The target is a DUF4275 family protein from Paenibacillaceae: MESLSVRLEIEELIKEFSINRKEMFEVRKDQWKTILDHIEKHFLHKTHYTQDLHWGWNRLQEPYYALRFIEQPYKSIKEIIKDEFIWFIAEDHNDKMWVYEGEKNIIFDKIIPELYHLDEYFLVSKKYEWLVCEDHHEIVHFSGEGIIHQAKKFELENESKIIK

The starting design is a 78-residue minibinder: GVEELRELIKKVKESPLFKKFAEELGLSEEEVEAYFEKILKVYEKYGTPPGVHELGDPRIYKRILRFIYYIERRLERQ

Computed backbone of the complex, before any changes:
């Protein structure tokens, strides 16, 4: 049986929770390449394709950092990210990436927890200053000096939530 | 605690979505139930729900844990 589309699940959640466009929306398709190209340029070694974000956590430019959490990672990631609005890039089957802009709280409170088909996803600063990725092993990768600082601060303050 | 997780898993198995979820994983319901038992054993041993790294096949366990918590969130809204 085919897996359900992550995009369809997101669109259903947007309807269910009455999430308006000011809170979250799918970025226009003609803007996806630009956004994904900027992500690749700022954070990944040598890539030419949007599908190269698949397992992109293996190709992060320095500096990078990784953490593993005892609880579901989104709970801790929400506290680490300080931005109000972010890019949310959700991986679907066949390495398709769906690009959304949204409020951090909407994404972490109403979207990610409801997507049980979601394996990997990226969260990116709209200014391309940081990137966070949860991979399919539940390892969370951080790229960008500022977010790494916040991740290390969270780790020190919340040692009981971190898997060493 | 672990008894709360055990009760939640019972409700997950009663969900009309459970059969379809197992089919989407390419597993029988019995195979998914075996994963539930391993999750419970890890919780009993360590006092916390497991991370997927402790359970072997991380992609399968990640989806199972997400489904369990998805059902929990839906039940809390009722």
């Amino acid at each position: 049986m085919e897996s359900l589309s992550v995009r369809l699940e997101i669109e259903e959640l947007i309807k269910e929770f009455s999430i308006n466009r000011k809170e979250m929306f799918e970025v226009r398709k003609d803007q996806w390449k630009t956004i994904l190209d900027h992500i690749e340029k700022h954070f990944l070694h040598k890539t030419h394709y949007t599908q190269d974000l698949h397992w992109g956590w293996n190709r992060l430019q320095e500096p990078y950092y990784a953490l593993r959490f005892i609880e579901q990672p989104y709970k801790s990631i929400k506290e680490i990210i300080k931005d109000e609005f972010i890019w949310f890039i959700a991986e679907d089957h066949n390495d398709k990436m769906w690009v959304y802009e949204g409020e951090k709280n909407i994404i972490f409170d109403k979207i990610i927890p409801e997507l049980y088909h979601l394996d990997e996803y990226f969260l990116v600063s709209k200014k391309y200053e940081w990137l966070v990725c949860e991979d399919h092993h539940e390892i969370v990768h951080f790229s960008g000096e500022g977010i790494i600082h916040q991740a290390k601060k969270f780790e020190l303050e919340n040692e009981s939530k971190i898997i060493k | 605690g672990v008894e709360e997780l055990r009760e939640l898993i019972k409700k997950v198995k009663e969900s009309p979505l459970f059969k379809k979820f197992a089919e989407e994983l390419g597993l029988s319901e019995e195979e998914v139930e075996a994963y539930f038992e391993k999750i419970l054993k890890v919780y009993e041993k360590y006092g916390t729900p497991p991370g997927v790294h402790e359970l072997g096949d991380p992609r399968i366990y990640k989806r199972i844990l997400r489904f369990i918590y998805y059902i929990e969130r839906r039940l809390e809204r009722q």

Every structure and binding effect described here is computed, with nothing measured.

The binder sits on the target mainly through helix 4. Its Arg59, Lys62 and Arg63 face the acidic patch around target Asp119 and Glu134, while its Arg73, Arg74 and Arg77 form salt bridges with target Glu114. Between these groups, binder Arg66, Phe67 and Tyr70 gather around target Tyr116, joined by Phe21 from helix 2. A binder loop adds contacts through Val52 and His53. This design is the current lead as the trials begin.

## Trial 1: F21L

Let's talk about F21L, which is predicted to leave binding about the same. Binder Phe21 rests against target Tyr116, whereas the smaller leucine makes no lasting contact. Binder Arg63 picks up packing with target His117, which may offset the loss. Phe21 stays.

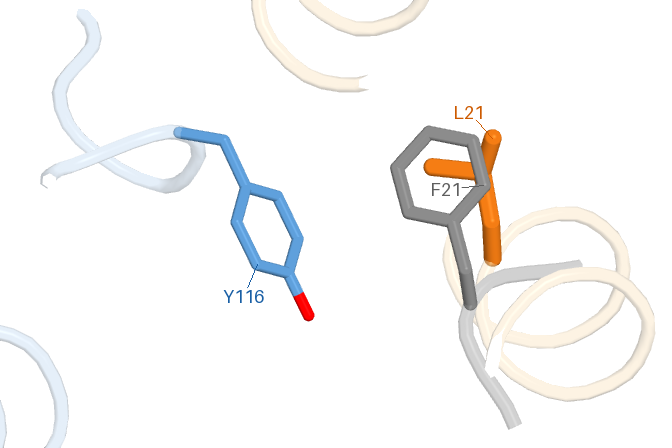
F21L beside target Tyr116, with the old side chain gray, the new one orange and target residues blue. Each close-up shows one of several predicted models, with close polar atoms joined by dashes; some don't hold up in repeat predictions, and the text doesn't count them.

## Trial 2: H53G

Think of H53G as a neutral mutation for predicted binding. Removing this loop side chain ends its contact with target Ile163, and binder Val52 also leaves target Glu138. These contacts seem to contribute little. The current lead is unchanged.

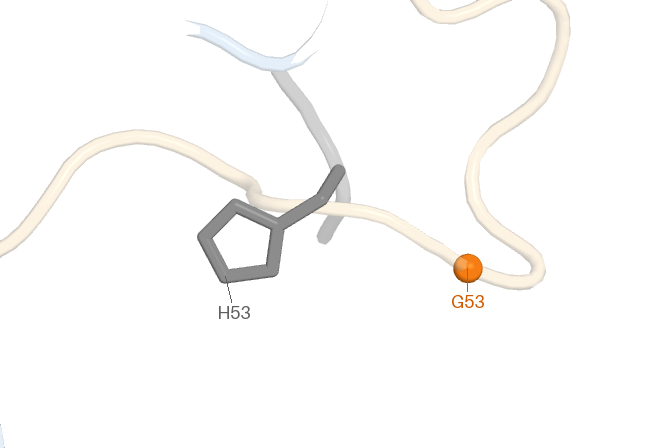
H53G, with the old binder laid onto the new pose and no target residue near enough to draw.

## Trial 3: Y70L

The Y70L variant is expected to lose affinity. Binder Tyr70 lies against target Glu114 and Tyr116, and with leucine the binder cannot be placed reliably. A branched side chain is probably a poor substitute for the broad, flat ring. Tyr70 stays.

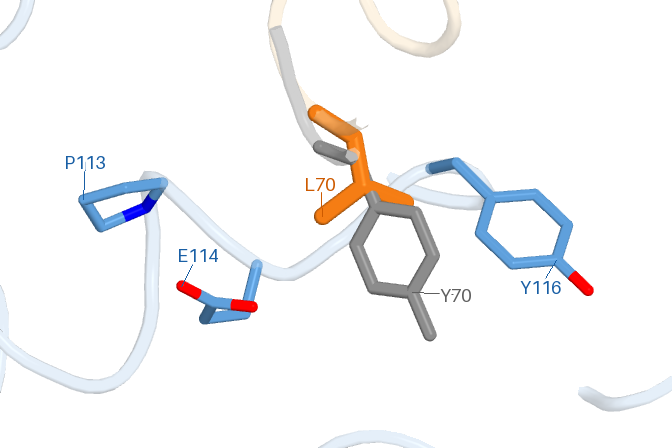
Y70L with target Pro113, Glu114 and Tyr116.

## Trial 4: F67Y

The computed binding verdict on F67Y: worsened. Binder Phe67 packs against target Tyr116, and tyrosine adds only a hydroxyl. That polar group may be costly to accommodate here, though the variant's pose is too uncertain to tell. The mutation is dropped.

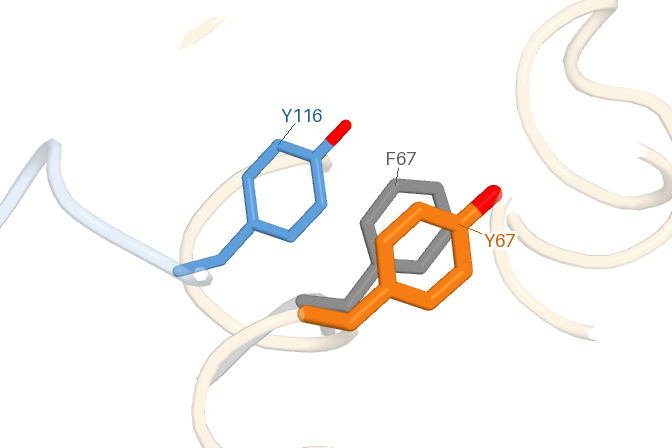
F67Y with target Tyr116.

## Trial 5: R74E

The modelled outcome of R74E is a less stable complex. Binder Arg74 forms salt bridges with target Glu16 and Glu114. No dependable pose emerges for the variant, but repulsion between the new glutamate and these acids is a likely cause. Arg74 stays.

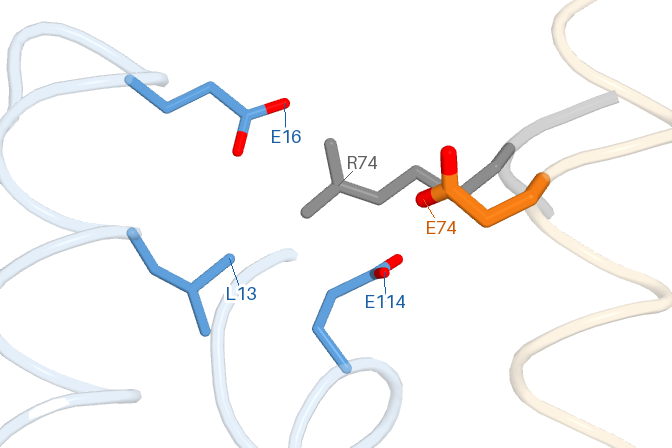
R74E with target Leu13, Glu16 and Glu114.

## Trial 6: Y69Q

The Y69Q variant is predicted to bind less avidly than the current lead. Binder Tyr69 leans on target Gln72, and with glutamine the docking becomes uncertain. The flexible amide may lack the packing surface that the ring supplies. Tyr69 is retained.

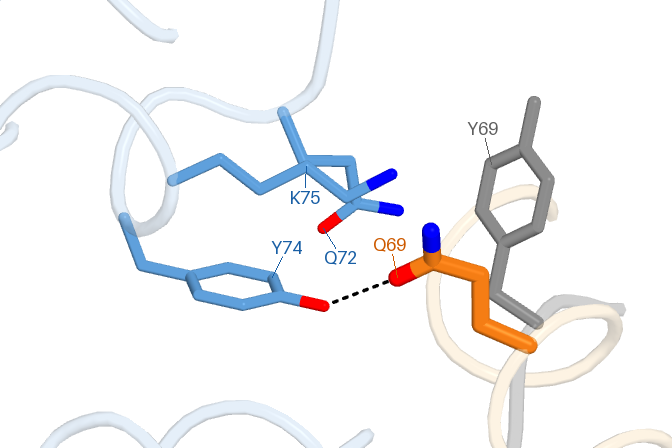
Y69Q with target Gln72, Tyr74 and Lys75.

## Trial 7: Y70F

Let's turn to Y70F, which makes little difference to modelled binding. Phenylalanine keeps the packing against target Glu114 and Tyr116. Read alongside Y70L, this suggests that the ring matters and the hydroxyl is dispensable. With no gain, the current lead keeps tyrosine.

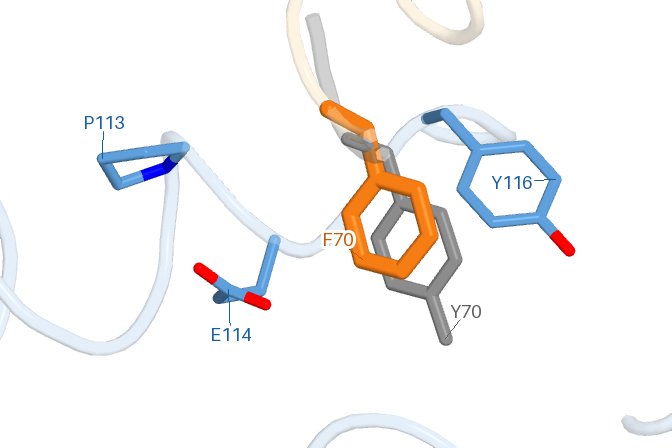
Y70F with target Pro113, Glu114 and Tyr116.

## Trial 8: R59K

Think of R59K as an even trade in predicted binding. Binder Arg59 forms a salt bridge with target Asp119 and packs against it and His136, while lysine only grazes His136. Keeping a positive charge near the acidic patch may be enough. Arg59 stays.

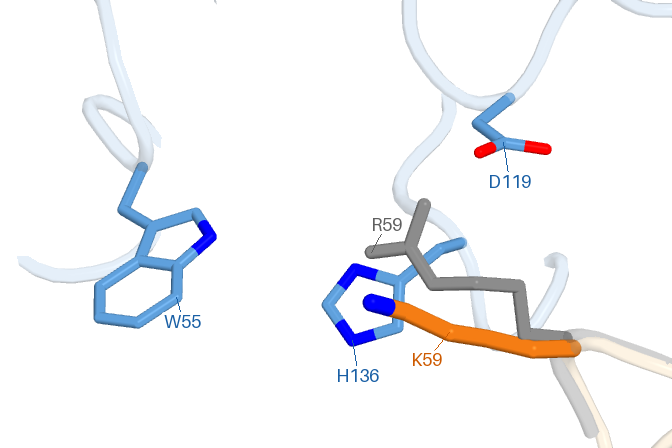
R59K with target Trp55, Asp119 and His136.

## Trial 9: K62R

The K62R variant is expected to gain affinity. Like lysine, arginine at this helix 4 position pairs with target Glu134 and hydrogen-bonds to the Asp119 backbone. It gives up a backbone bond to target Asp135 but adds a salt bridge to Asp119, plausibly because its broad guanidinium group can span neighbouring acids.

Binder Arg63 meanwhile exchanges its own bridge to Asp119 for packing against target His93, and binder Arg66 meets target Leu118. K62R enters the current lead.

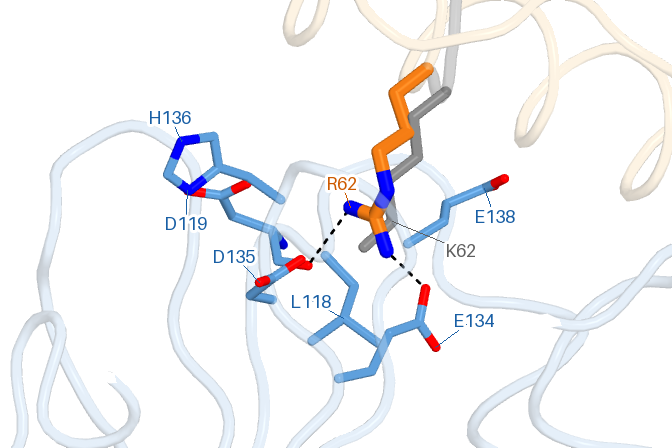
K62R with target Leu118, Asp119, Glu134, Asp135, His136 and Glu138.

## Trial 10: R77Y

The computed binding verdict on R77Y: steady. At the end of helix 4, a salt bridge to target Glu114 gives way to a hydrogen bond with it, plus packing against target Phe17 and Glu114. The exchange appears to balance, and Arg77 stays.

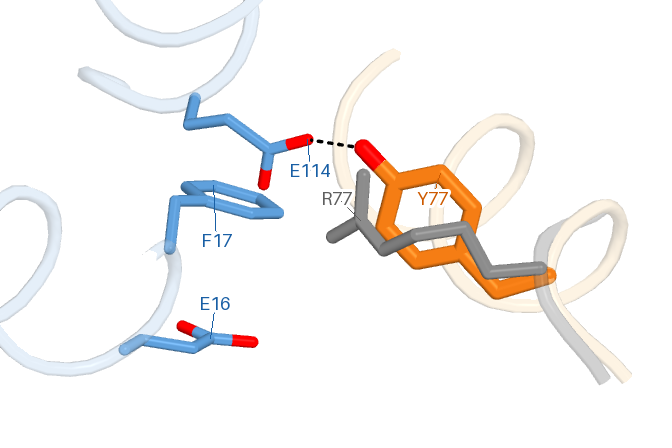
R77Y with target Glu16, Phe17 and Glu114.

## Trial 11: E24L

The predicted outcome of E24L is a destabilized complex. Binder Glu24, on helix 2, touches and hydrogen-bonds to target His117. Leucine's side chain cannot make that bond, which may explain the loss, although the variant has no trustworthy pose to inspect. Glu24 is retained.

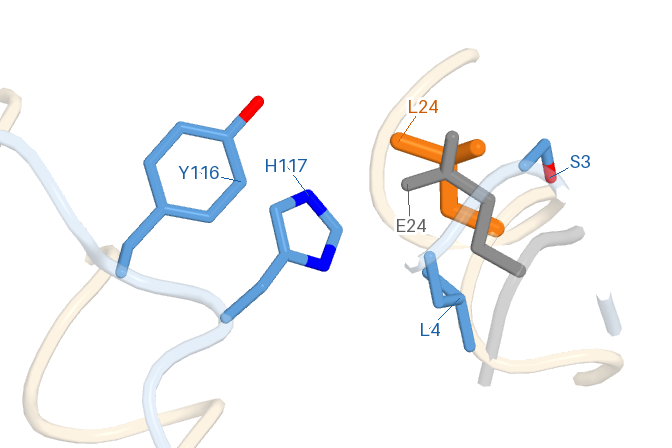
E24L with target Ser3, Leu4, Tyr116 and His117.

## Trial 12: R59Q

The R59Q variant is expected to bind less avidly than the current lead, where binder Arg59 now bridges to target Asp95 and Asp119. Glutamine keeps the packing against target His136 but loses the salt bridges. Since lysine is tolerated in the starting design, charge is probably what this position needs. Arg59 stays.

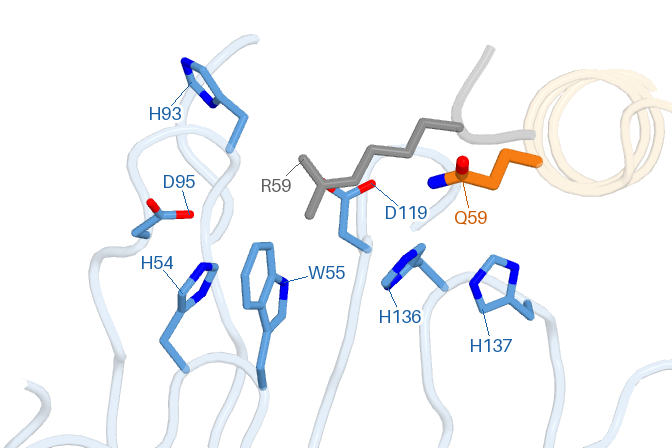
R59Q with nearby target residues, including Asp95, Asp119 and His136.

## Trial 13: E54K

Let's talk about E54K, which is predicted to help binding. Neither side chain at this loop position holds a steady contact with the target, so direct contacts do not explain the gain. Replacing a negative charge with a positive one may suit the acidic surface at a distance.

Elsewhere, binder Arg66 moves its hydrogen bonding from the backbone of target Leu118 to those of Ile112 and Leu115. Binder Glu24 and Arg62 lose packing with target His117 and Glu138, respectively. E54K is carried forward, making the current lead K62R+E54K.

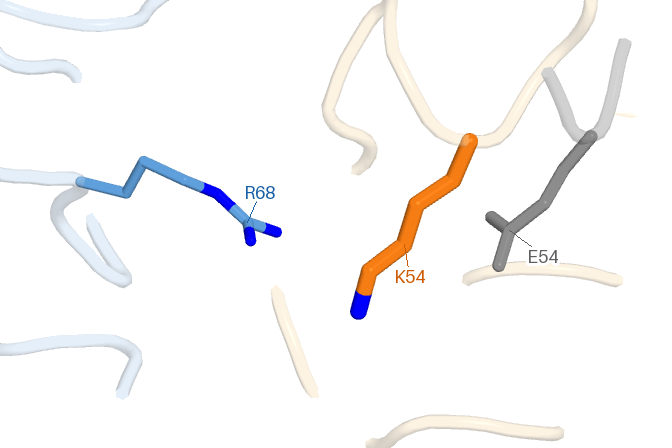
E54K with target Arg68.

## Trial 14: R62K

Think of R62K as a downgrade to predicted binding. Binder Arg62 now bridges target Glu134 and Glu138, whereas lysine pairs only with Glu134, despite regaining the Asp135 backbone bond. Among other shifts, binder Arg59 loses its bridge to target Asp95, while binder Arg63 recovers its bridge to Asp119. The reversal supports the idea that arginine spans these acids better, and Arg62 stays.

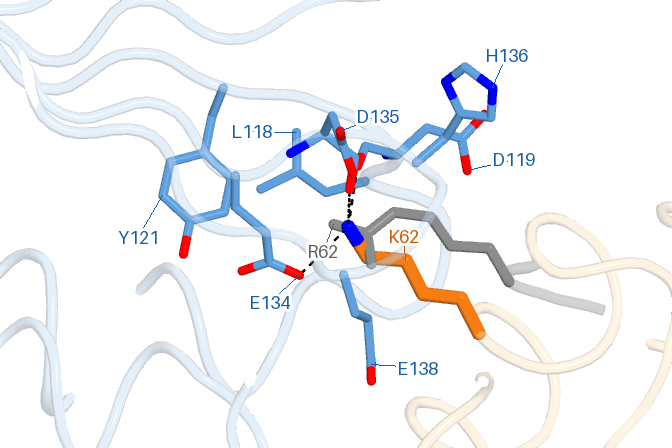
R62K with nearby target residues, including Asp119, Glu134, Asp135 and Glu138.

## Trial 15: R62P

The R62P variant is predicted to lose a great deal of affinity, and its placement on the target is unresolved. Proline cannot reproduce arginine's bridges to target Glu134 and Glu138 or its bond to the Asp119 backbone. Lacking a backbone NH, it probably also distorts helix 4. The mutation is dropped.

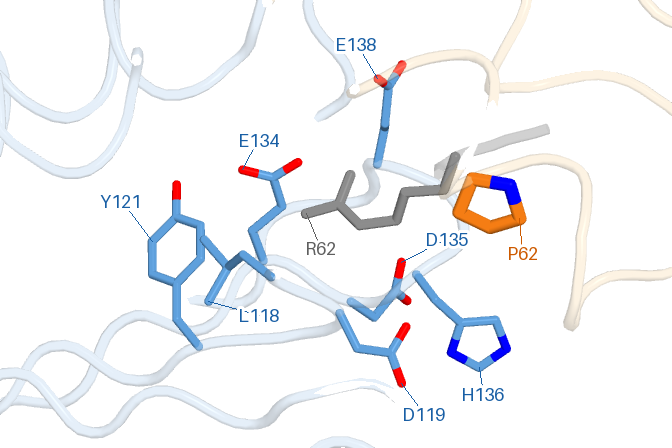
R62P with nearby target residues, including Asp119, Glu134, His136 and Glu138.

## Trial 16: L65H

The modelled binding verdict on L65H: about the same. Binder Leu65, on helix 4, only brushes target Glu138, while histidine hydrogen-bonds to target Gln72 and Glu138. Other contacts rearrange, with binder Arg62 losing its bridge to Glu138 and binder Arg59 its bridge to target Asp95. The gains and losses may cancel, and Leu65 stays.

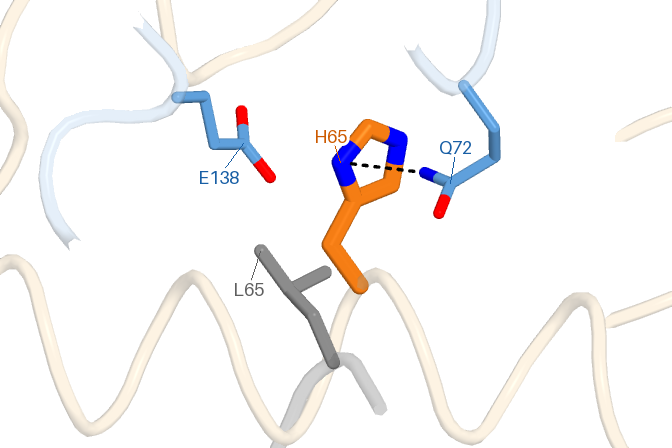
L65H with target Gln72 and Glu138.

## Trial 17: P50Y

The computed outcome of P50Y is a far more stable complex. Binder Pro50 has no lasting contact, but tyrosine reaches from the loop to lie against target Ile70, Glu71, Gln72, Pro73 and Glu138. Binder Thr48 also gains a hydrogen bond to the target Ile70 backbone and packing against Ile163. Binder Phe21 meets target His117, while binder Val52 leaves target His137.

The ring probably gives the loop a new anchor, and removing proline may help the backbone settle. P50Y is carried forward.

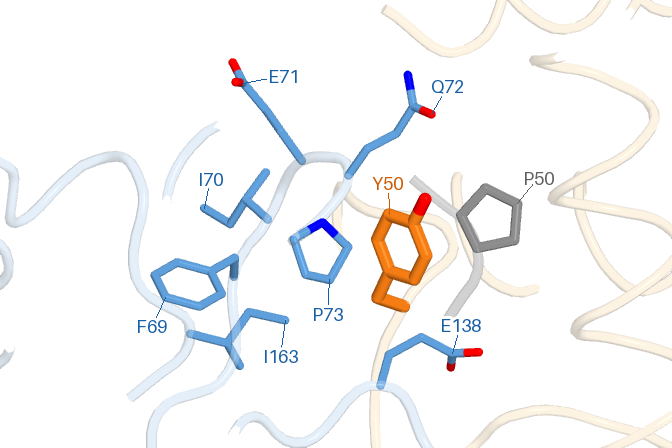
P50Y with target Phe69, Ile70, Glu71, Gln72, Pro73, Glu138 and Ile163.

## Trial 18: R66W

The R66W variant is predicted to bind far less avidly than the current lead. Binder Arg66 hydrogen-bonds to the backbones of target Ile112 and Leu115 and lies along Tyr116 and Leu118. Tryptophan packs against target Ile112 and Tyr116 and bonds to Glu138, but those backbone bonds disappear.

Binder Tyr50 also loses target Pro73, and binder Lys54 loses a backbone bond to target His136 that it makes in the current lead. The bulky ring seems both to miss arginine's partners and to disturb the loop. Arg66 stays.

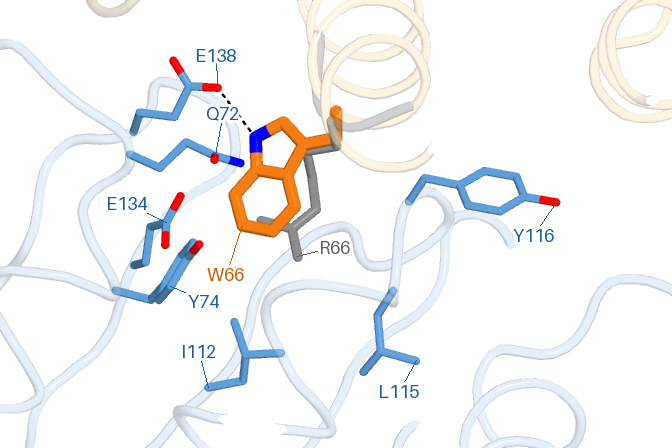
R66W with nearby target residues, including Ile112, Leu115, Tyr116 and Glu138.

## The resulting design

The best design is K62R+E54K+P50Y, with a confidently modelled interface and far better predicted binding than the start.

Its sequence is: GVEELRELIKKVKESPLFKKFAEELGLSEEEVEAYFEKILKVYEKYGTPYGVHKLGDPRIYRRILRFIYYIERRLERQ

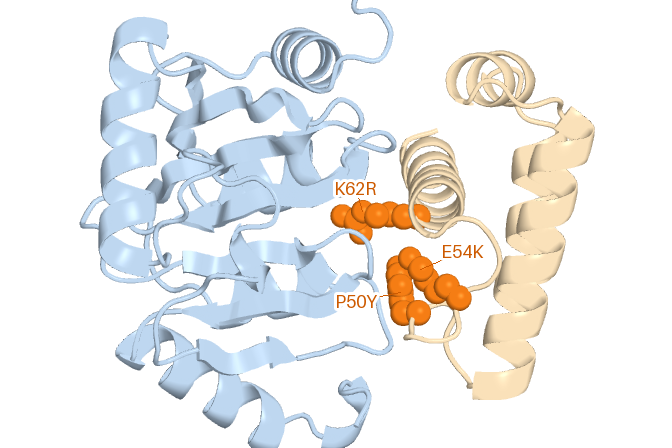
The whole final complex, with the target pale blue, the binder pale orange and the side chains of K62R+E54K+P50Y as orange spheres.

## What this target wants

The predictions favor a positively charged helix laid along the target's acidic surface. Arginine is preferred at binder position 62, between target Glu134 and Glu138, and at position 66, where it bonds to the target backbone. Binder position 59 appears to need a positive charge. Lysine is favored over glutamate at position 54, and in the final complex it pairs with target Glu138.

They also favor aromatic packing: binder Tyr50 against the target loop from Ile70 to Pro73, Tyr69 against target Gln72, and Phe67 with either tyrosine or phenylalanine at position 70 against target Tyr116. Binder Glu24 is worth keeping for its bond to target His117. Binder positions 21, 53, 65 and 77 tolerate the substitutions tried, without a gain.

The predictions argue against an acid at binder position 74, glutamine at 59 or 69, leucine at 24 or 70, and an added hydroxyl at 67. They argue most strongly against proline at 62 and tryptophan at 66.